The target, a GAF and ANTAR domain-containing protein from Streptomyces cellulosae (possibly one domain of it): MPRFSAGYELAAALTAAAQQLHDTVTPHSTLHAAVRLAVDLVPGADHAGISVIERSHRRAVAWTDEVVRSAEAGHTGHTQAPYWEHLWTAPVVRLEDSEVDGGGAPLAELGLRSALSLRLRADRRRLTVLTAYSRKPRAFDESATRVGRLFTAHVSLALDSATVREQLTEAMRTRDLIGQATGILMERMDMDAAEAFDSLVKASQRENIKLRDLARRIVGTHNAS

The starting design, an 89-residue minibinder: MSEEEKKKKKVEKAFRKMIKYLKEYLELLKERRRRRDDDDDDDDDDFFLSFLDDGIAAVMDLYQFLKENKKFLKDDVYKELKKDIKKLL

This is the structural model for those sequences.
Amino acid sequence: MPRFSAGYELAAALTAAAQQLHDTVTPHSTLHAAVRLAVDLVPGADHAGISVIERSHRRAVAWTDEVVRSAEAGHTGHTQAPYWEHLWTAPVVRLEDSEVDGGGAPLAELGLRSALSLRLRADRRRLTVLTAYSRKPRAFDESATRVGRLFTAHVSLALDSATVREQLTEAMRTRDLIGQATGILMERMDMDAAEAFDSLVKASQRENIKLRDLARRIVGTHNAS
Amino acid sequence: MSEEEKKKKKVEKAFRKMIKYLKEYLELLKERRRRRDDDDDDDDDDFFLSFLDDGIAAVMDLYQFLKENKKFLKDDVYKELKKDIKKLL
């Protein structure tokens, strides 16, 4: 069933979805918003999921329903290569009919007849993929594919922004932890701040452990006393 | 303002926002190329070029989407948006 009766409604909906994705705070919340919005926006979509692929191992990270989690769970121990293996070399892969097309049997067993998979993020070892699923065969034509690609560009941007914000938050938390450890050393060892910080850095280098982990240990030991 | 004019303004606004976000997406892809250069791996170069193609594909999709919505835009606005999308390439 078409979600939009005119192209201008779809354009407005894509823009609104981009804003909703921008308003998410964490990568986790971005991923969950993305799967819900994919079902709303991609013509023909009944369900959607996001998974991470490392080599031949697939792991579901967001889904609209349990059928999708089942479809995207586990490993690639099947005798046929999964249809999404082409995503390492292509931005979009379509499964036209799971009952006929090679690699589709696991989806057919779940009542999922067609799929549109789009890569969101990739590096040499890892793909992040958004997949829209339909219970009808051949549900994703060229128009649906274009909508999917435009949508996933927005998801990729939002996910990167959320990831950078999360990394910044962790960096600030790390700086706070190091500051706490420095303060403990200043008190216990009768050092000024520069001496205490230098001592932490030198200990981190000597023991070949991250400065953050050393600081965490110092703070943790202090709090337990 | 007439109902028809309101619809055309809504479509114009949506496309301007989509162009803005797509420009940011293309910059993200270029930035990912710069960060990967620190690892200096030949396989990374091939993989990175494949992702630049994703950005070009998205621009082409937006251009096609604009053409499909031409009737919902004033002629001068359509021509301006068309030019703006082409600049992204």
């Amino acid at each position: 069933m078409p979600r939009f009766s005119a192209g201008y409604e779809l354009a407005a909906a894509l823009t609104a979805a981009a804003q909703q994705l921008h308003d998410t705070v964490t990568p986790h919340s971005t991923l969950h918003a993305a799967v819900r919005l994919a079902v709303d926006l991609v013509p023909g979509a009944d369900h959607a999921g996001i998974s991470v692929i490392e080599r031949s191992h697939r792991r579901a990270v967001a889904w609209t329903d349990e059928v999708v989690r089942s479809a995207e769970a586990g490993h690639t121990g099947h005798t046929q290569a999964p249809y999404w293996e082409h995503l390492w070399t292509a931005p979009v892969v379509r499964l036209e009919d799971s009952e006929v097309d090679g690699g589709g049997a696991p989806l057919a067993e779940l009542g999922l007849r067609s799929a549109l998979s789009l890569r969101l993020r990739a590096d040499r070892r890892r793909l992040t993929v958004l997949t829209a699923y339909s219970r009808k065969p051949r549900a994703f034509d060229e128009s649906a594919t274009r909508v999917g690609r435009l949508f996933t560009a927005h998801v990729s941007l939002a996910l990167d922004s959320a990831t950078v914000r999360e990394q910044l938050t962790e960096a600030m938390r790390t700086r706070d932890l190091i500051g706490q450890a420095t303060g403990i050393l200043m008190e216990r060892m009768d050092m000024d701040a520069a001496e205490a910080f230098d001592s932490l850095v030198k200990a981190s280098q000597r023991e070949n452990i991250k400065l953050r982990d050393l600081a965490r240990r110092i703070v943790g030991t202090h709090n337990a006393s | 303002m007439s109902e028809e004019e309101k619809k055309k303004k809504k479509v114009e606004k949506a496309f301007r926002k989509m162009i803005k976000y797509l420009k940011e997406y293309l910059e993200l892809l270029k930035e990912r190329r710069r960060r990967r250069d620190d690892d200096d791996d030949d396989d990374d170069d091939d993989f990175f070029l494949s992702f630049l193609d994703d950005g070009i594909a998205a621009v082409m999709d937006l251009y096609q989407f604009l053409k499909e919505n031409k009737k919902f835009l004033k002629d001068d606005v359509y021509k301006e948006l068309k030019k703006d999308i082409k600049k992204l390439l």

The site lay mainly on two helical stretches of the target, one carrying Y8, L10, A11 and L14, the other running from R146 to D160. Their hydrophobic surface, which included L150 and L157, was bordered by R146 and R149, and a neighbouring strand and loop added R119, R121 and R124. The binder's first helix reached from target Y8 to D160, while its second ran back from the basic strand, past R149, toward Y8. Nothing was measured in a lab: the structures were predicted, and each outcome reflects how a model rated the interface.

The first variant was F47E/F65I, both in the binder's second helix. F47 had rested against target A122 and D123, and F65 had sat among L10, A11, L14 and L150. The model saw essentially no change, so the starting design stayed. E47 only grazed target W88, and I65 kept a light touch on L10 and L150, suggesting that neither ring was indispensable.

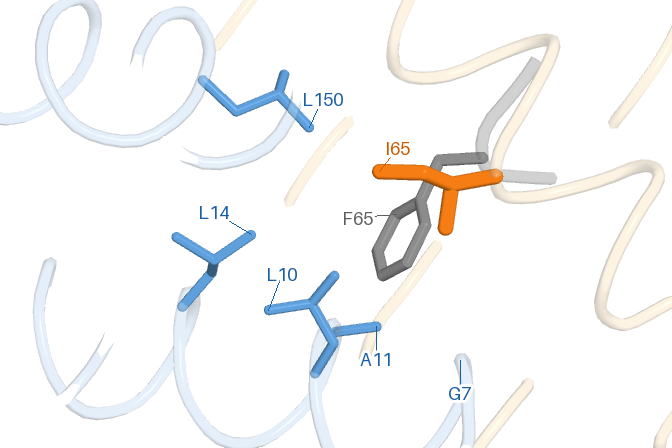
F65I beside target L10, A11, L14 and L150, with the old side chain gray, the new one orange and target residues blue. These views use one predicted model apiece and draw its polar contacts as dashes; the discussion ignores those that don't recur across predictions.

In S50E/D61R, the binder's serine had hydrogen-bonded to target R119, and its aspartate had lain against R146, R149 and L150, forming a salt bridge with R149. This was a predicted loss and was dropped. The model could not place the binder reliably, leaving no new contacts to read, but an arginine facing R146 and R149 would plausibly be repelled.

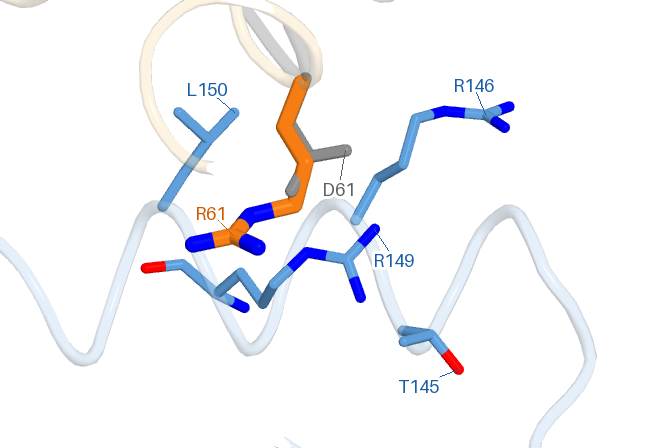
D61R, laid onto the earlier design's pose, near target R146, R149 and L150.

R35K/D54Q changed binder R35, which had no stable partner, and D54, which had touched target P91 and paired with R119. Predicted binding was about the same, and neither mutation was kept. Q54 still met P91 and hydrogen-bonded to the R119 backbone, while binder K7 gained a hydrogen bond to target Y8. A neutral polar group could apparently stand in for the charge.

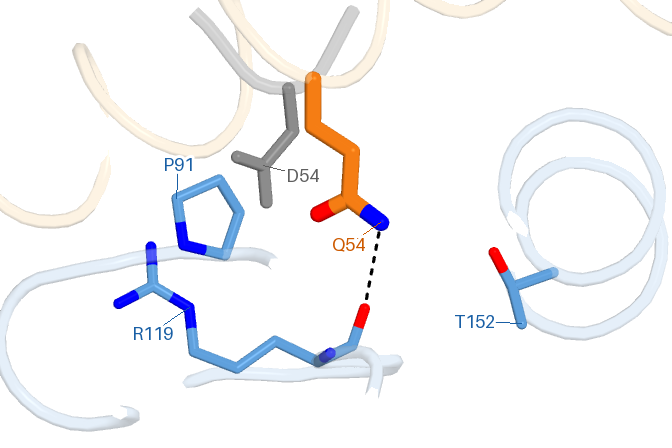
D54Q with target P91, R119 and T152.

Y21A/E24K lay in the binder's first helix. Y21 had contacted target A18 and H154 and hydrogen-bonded to Q19, and E24 had leaned on L157. The variant was more likely to bind, by the model, and became the best design so far. A21 just brushed H154 and L157, and K24 stayed on L157. Binder K7 gained a hydrogen bond to target Y8, while binder A14 lost its bond to T15. Perhaps the tyrosine had been crowded, or lysine better suited the neighbourhood of target D160; the two effects were not separated.

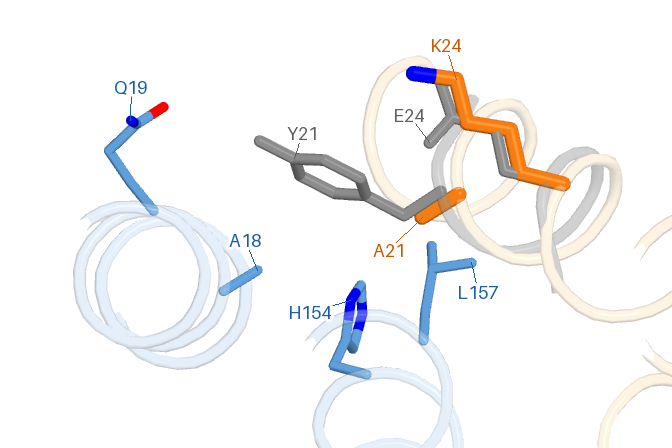
Y21A/E24K with target A18, Q19, H154 and L157.

On that background came M18L/S50W. Binder M18 had nestled against target A11 and L14, and S50 had hydrogen-bonded to R119. The pair brought a predicted loss and was discarded. L18 met target H154 instead, W50 lay against R119 and A122 without hydrogen bonding, and binder D44 lost a salt bridge to target R124. Branched leucine may have fitted A11 and L14 less well than flexible methionine, though the tryptophan could also have been responsible.

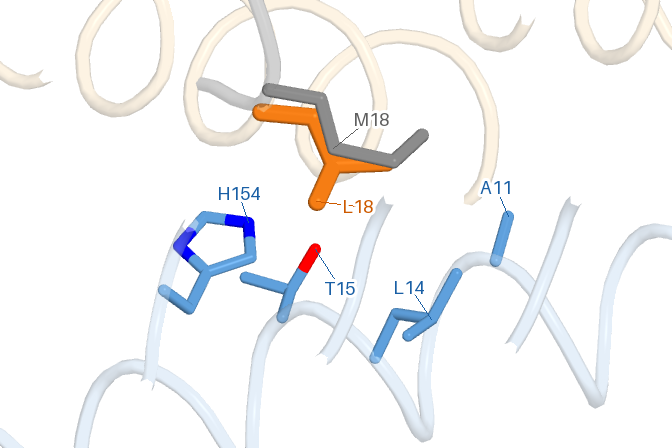
M18L with target A11, L14, T15 and H154.

L22Y/D54H replaced a binder leucine that had only skimmed target A153, along with the aspartate that met P91 and R119. By the model it was far less likely to bind, and it was set aside. No dependable binding arrangement emerged. Since glutamine had been tolerated at 54, lost charge alone seemed an insufficient explanation; a poorly fitting ring at either position was possible.

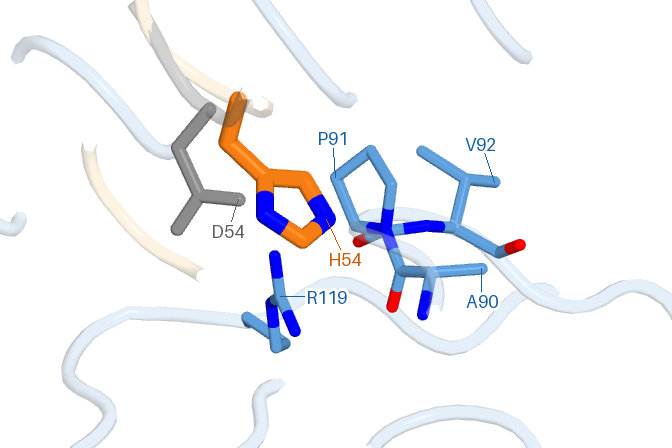
D54H, laid onto the earlier design's pose, near target P91, V92 and R119.

Next was K24A/D61V, where binder K24 had rested on target L157 and D61 had sat by R146 and L150, salt-bridged to R149. The predicted loss was large, so both residues stayed as they were. A24 hardly reached L157, and V61 kept only R146. The binder also lost its K7 hydrogen bond to Y8 and the contacts of A57 with R149 and Q64 with R146. Removing the carboxylate probably loosened this basic patch, although shortening residue 24 may have contributed.

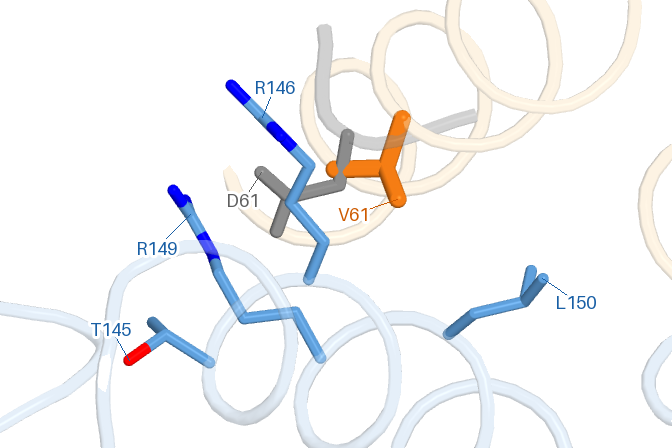
D61V with target R146, R149 and L150.

F51E/A58V altered binder F51, by then without a persistent target contact, and A58, which lightly touched target L150. A predicted gain made this the best design so far. E51 had no steady partner either, V58 brushed R149, L150 and A153, and binder R32 lost its salt bridge to target D160. These contacts did not explain the gain, though an acid near the target's basic strand might have helped at longer range.

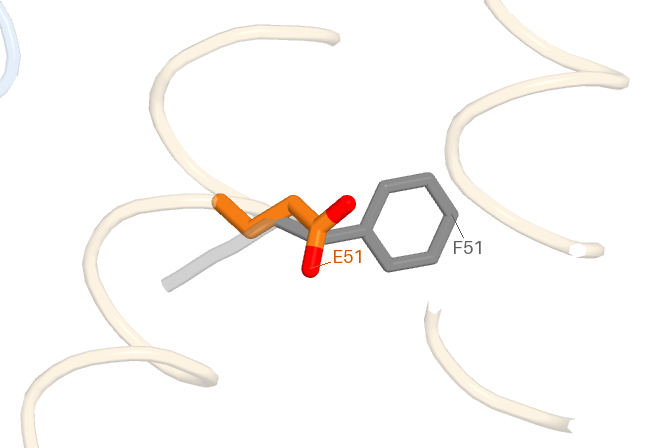
F51E, with no target residue close enough to be drawn.

D61E/L62E lengthened the binder aspartate that paired with target R149 and replaced the leucine lying on L150. The result was much less likely to bind, by the model, and was not retained. E61 kept the salt bridge and its R146 contact but no longer met L150, which now had E62 against it. Binder Q64 left target R146, and binder R32 traded contact with R121 for a salt bridge to D160. A carboxylate against leucine is costly to strip of water, a likely cause, though the longer acid at 61 may also have fitted poorly.

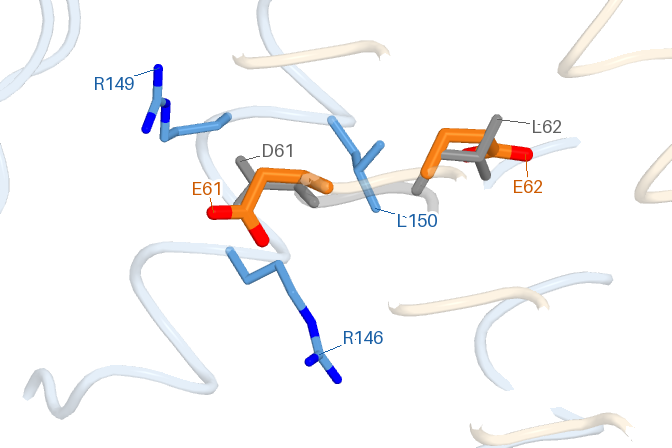
D61E/L62E with target R146, R149 and L150.

In K7A/D37Y, binder K7 had lain along target Y8, whereas D37 had no regular partner. The model predicted a loss, and the variant was dropped. A7 touched target F4 instead, Y37 found nothing lasting, and binder F72 also came off Y8. That pointed to weaker packing around the target's tyrosine, whose ring a lysine's long aliphatic stem can cover.

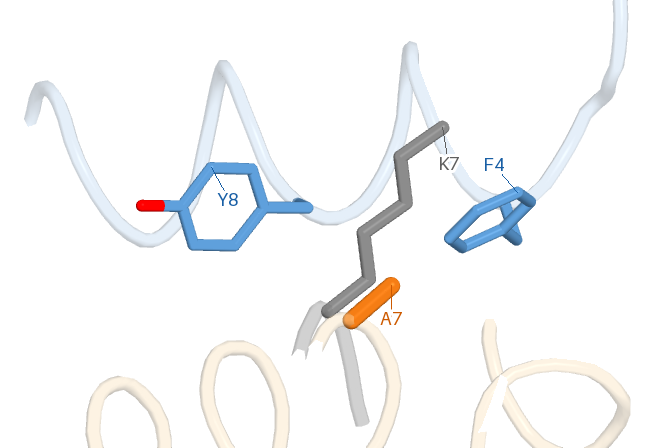
K7A with target F4 and Y8.

F47V/S50Y returned to the binder's second helix, where F47 now lacked a stable contact and S50 only grazed target R119. The prediction held level, leaving the best design so far in place. V47 and binder D39 met target R124, and Y50 skimmed T89 and R119. This end of the helix seemed permissive, even of a ring at 50.

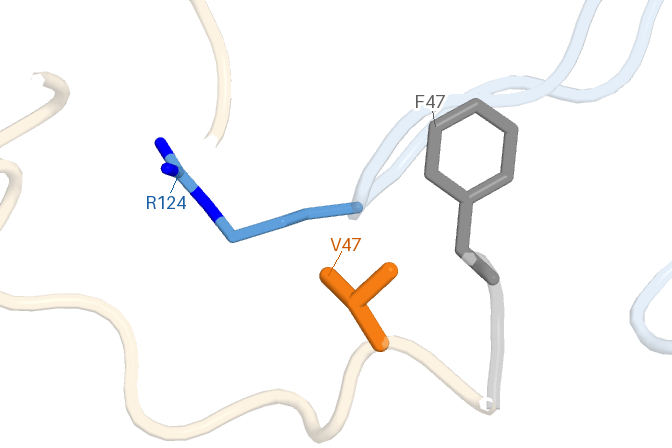
F47V near target R124, with the old binder laid onto the new pose.

V11D/F65L changed the binder valine on target Y8 and the phenylalanine among L10, A11, L14 and L150. It was about as likely to bind, by the model, and was not adopted. D11 still met Y8, and L65 retained L10 and A11. Binder L62 left target L150, but binder F15 gained A11, so some repacking may have offset the smaller side chain.

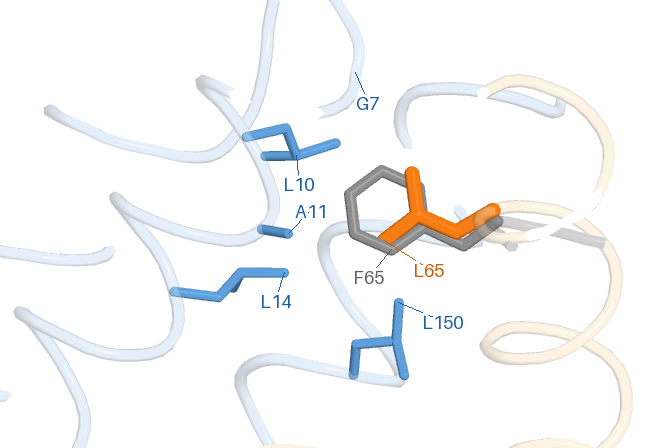
F65L with target L10, A11, L14 and L150.

K10E/S50G involved two marginal contacts, binder K10 with target A12 and binder S50 with R119. Neither gain nor loss was predicted, and nothing was carried forward. E10 had no consistent partner, while G50 made a backbone hydrogen bond to R119, suggesting that the serine hydroxyl was dispensable.

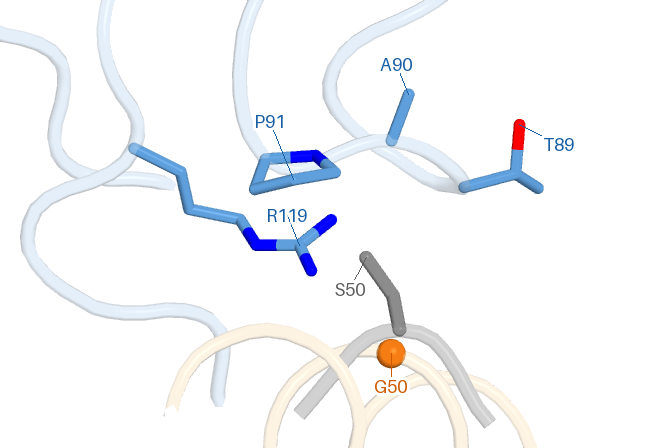
S50G with target T89, A90, P91 and R119.

In L28I/V58A, binder L28 had pressed against target L157 and D160, and V58 had brushed R149, L150 and A153. Predicted binding hardly moved, so L28 and V58 stayed. I28 kept only D160, A58 made the same light contacts as valine, and binder R32 regained its salt bridge to D160. The tolerated reversal at 58 hinted that F51E had mattered more in the earlier gain, although L28I clouded the comparison.

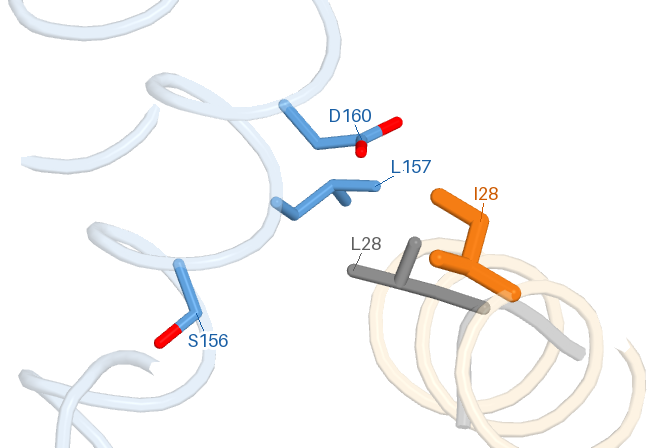
L28I with target S156, L157 and D160.

K10M/L28M replaced the binder lysine at the edge of target A12 and the leucine on L157 and D160. The model found this variant more likely to bind, and both mutations were kept. M10 lay against target Y8 and A12, M28 spread across S156, L157 and D160, and binder R32 again paired with D160. Flexible, nonpolar methionines probably followed these helical surfaces more closely, but neither could be credited alone.

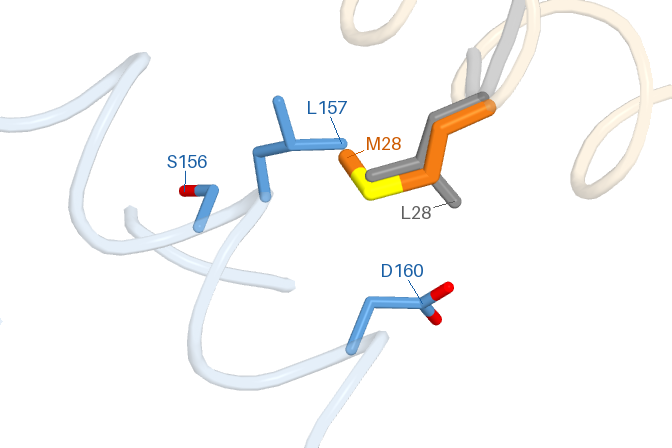
L28M with target S156, L157 and D160.

The best design overall carried K10M/Y21A/E24K/L28M/F51E/A58V. It had a confidently modelled interface and was far more likely to bind than the start, by the model.

Its sequence: MSEEEKKKKMVEKAFRKMIKALKKYLEMLKERRRRRDDDDDDDDDDFFLSELDDGIAVVMDLYQFLKENKKFLKDDVYKELKKDIKKLL

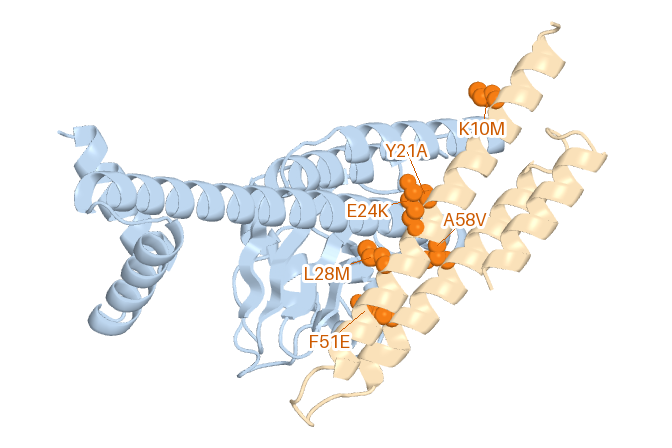
The whole final complex, with the target pale blue, the binder pale orange and side chains that differ from the start as orange spheres.

Along the binder's first helix, the predictions favored long side chains with aliphatic reach: K7 and M10 around target Y8, M18 on A11 and L14, and K24 and M28 over L157, together with a small residue at 21. On the second helix they favored aspartate at 61 against target R149, a hydrophobic residue at 62 on L150, and aspartate or glutamine at 54 beside R119. They also leaned toward glutamate at 51, which hydrogen-bonded to the target's A122 backbone in the final model. Binder position 65 covered the target's L10 patch but accepted smaller hydrophobic residues, and 47 and 50 were fairly permissive.

The predictions argued against replacing binder D61, putting charge on target L150 through position 62, or trimming binder K7 away from target Y8, and against the pairs L22Y/D54H and M18L/S50W. Because mutations always came in pairs, each preference at a single position remained an inference.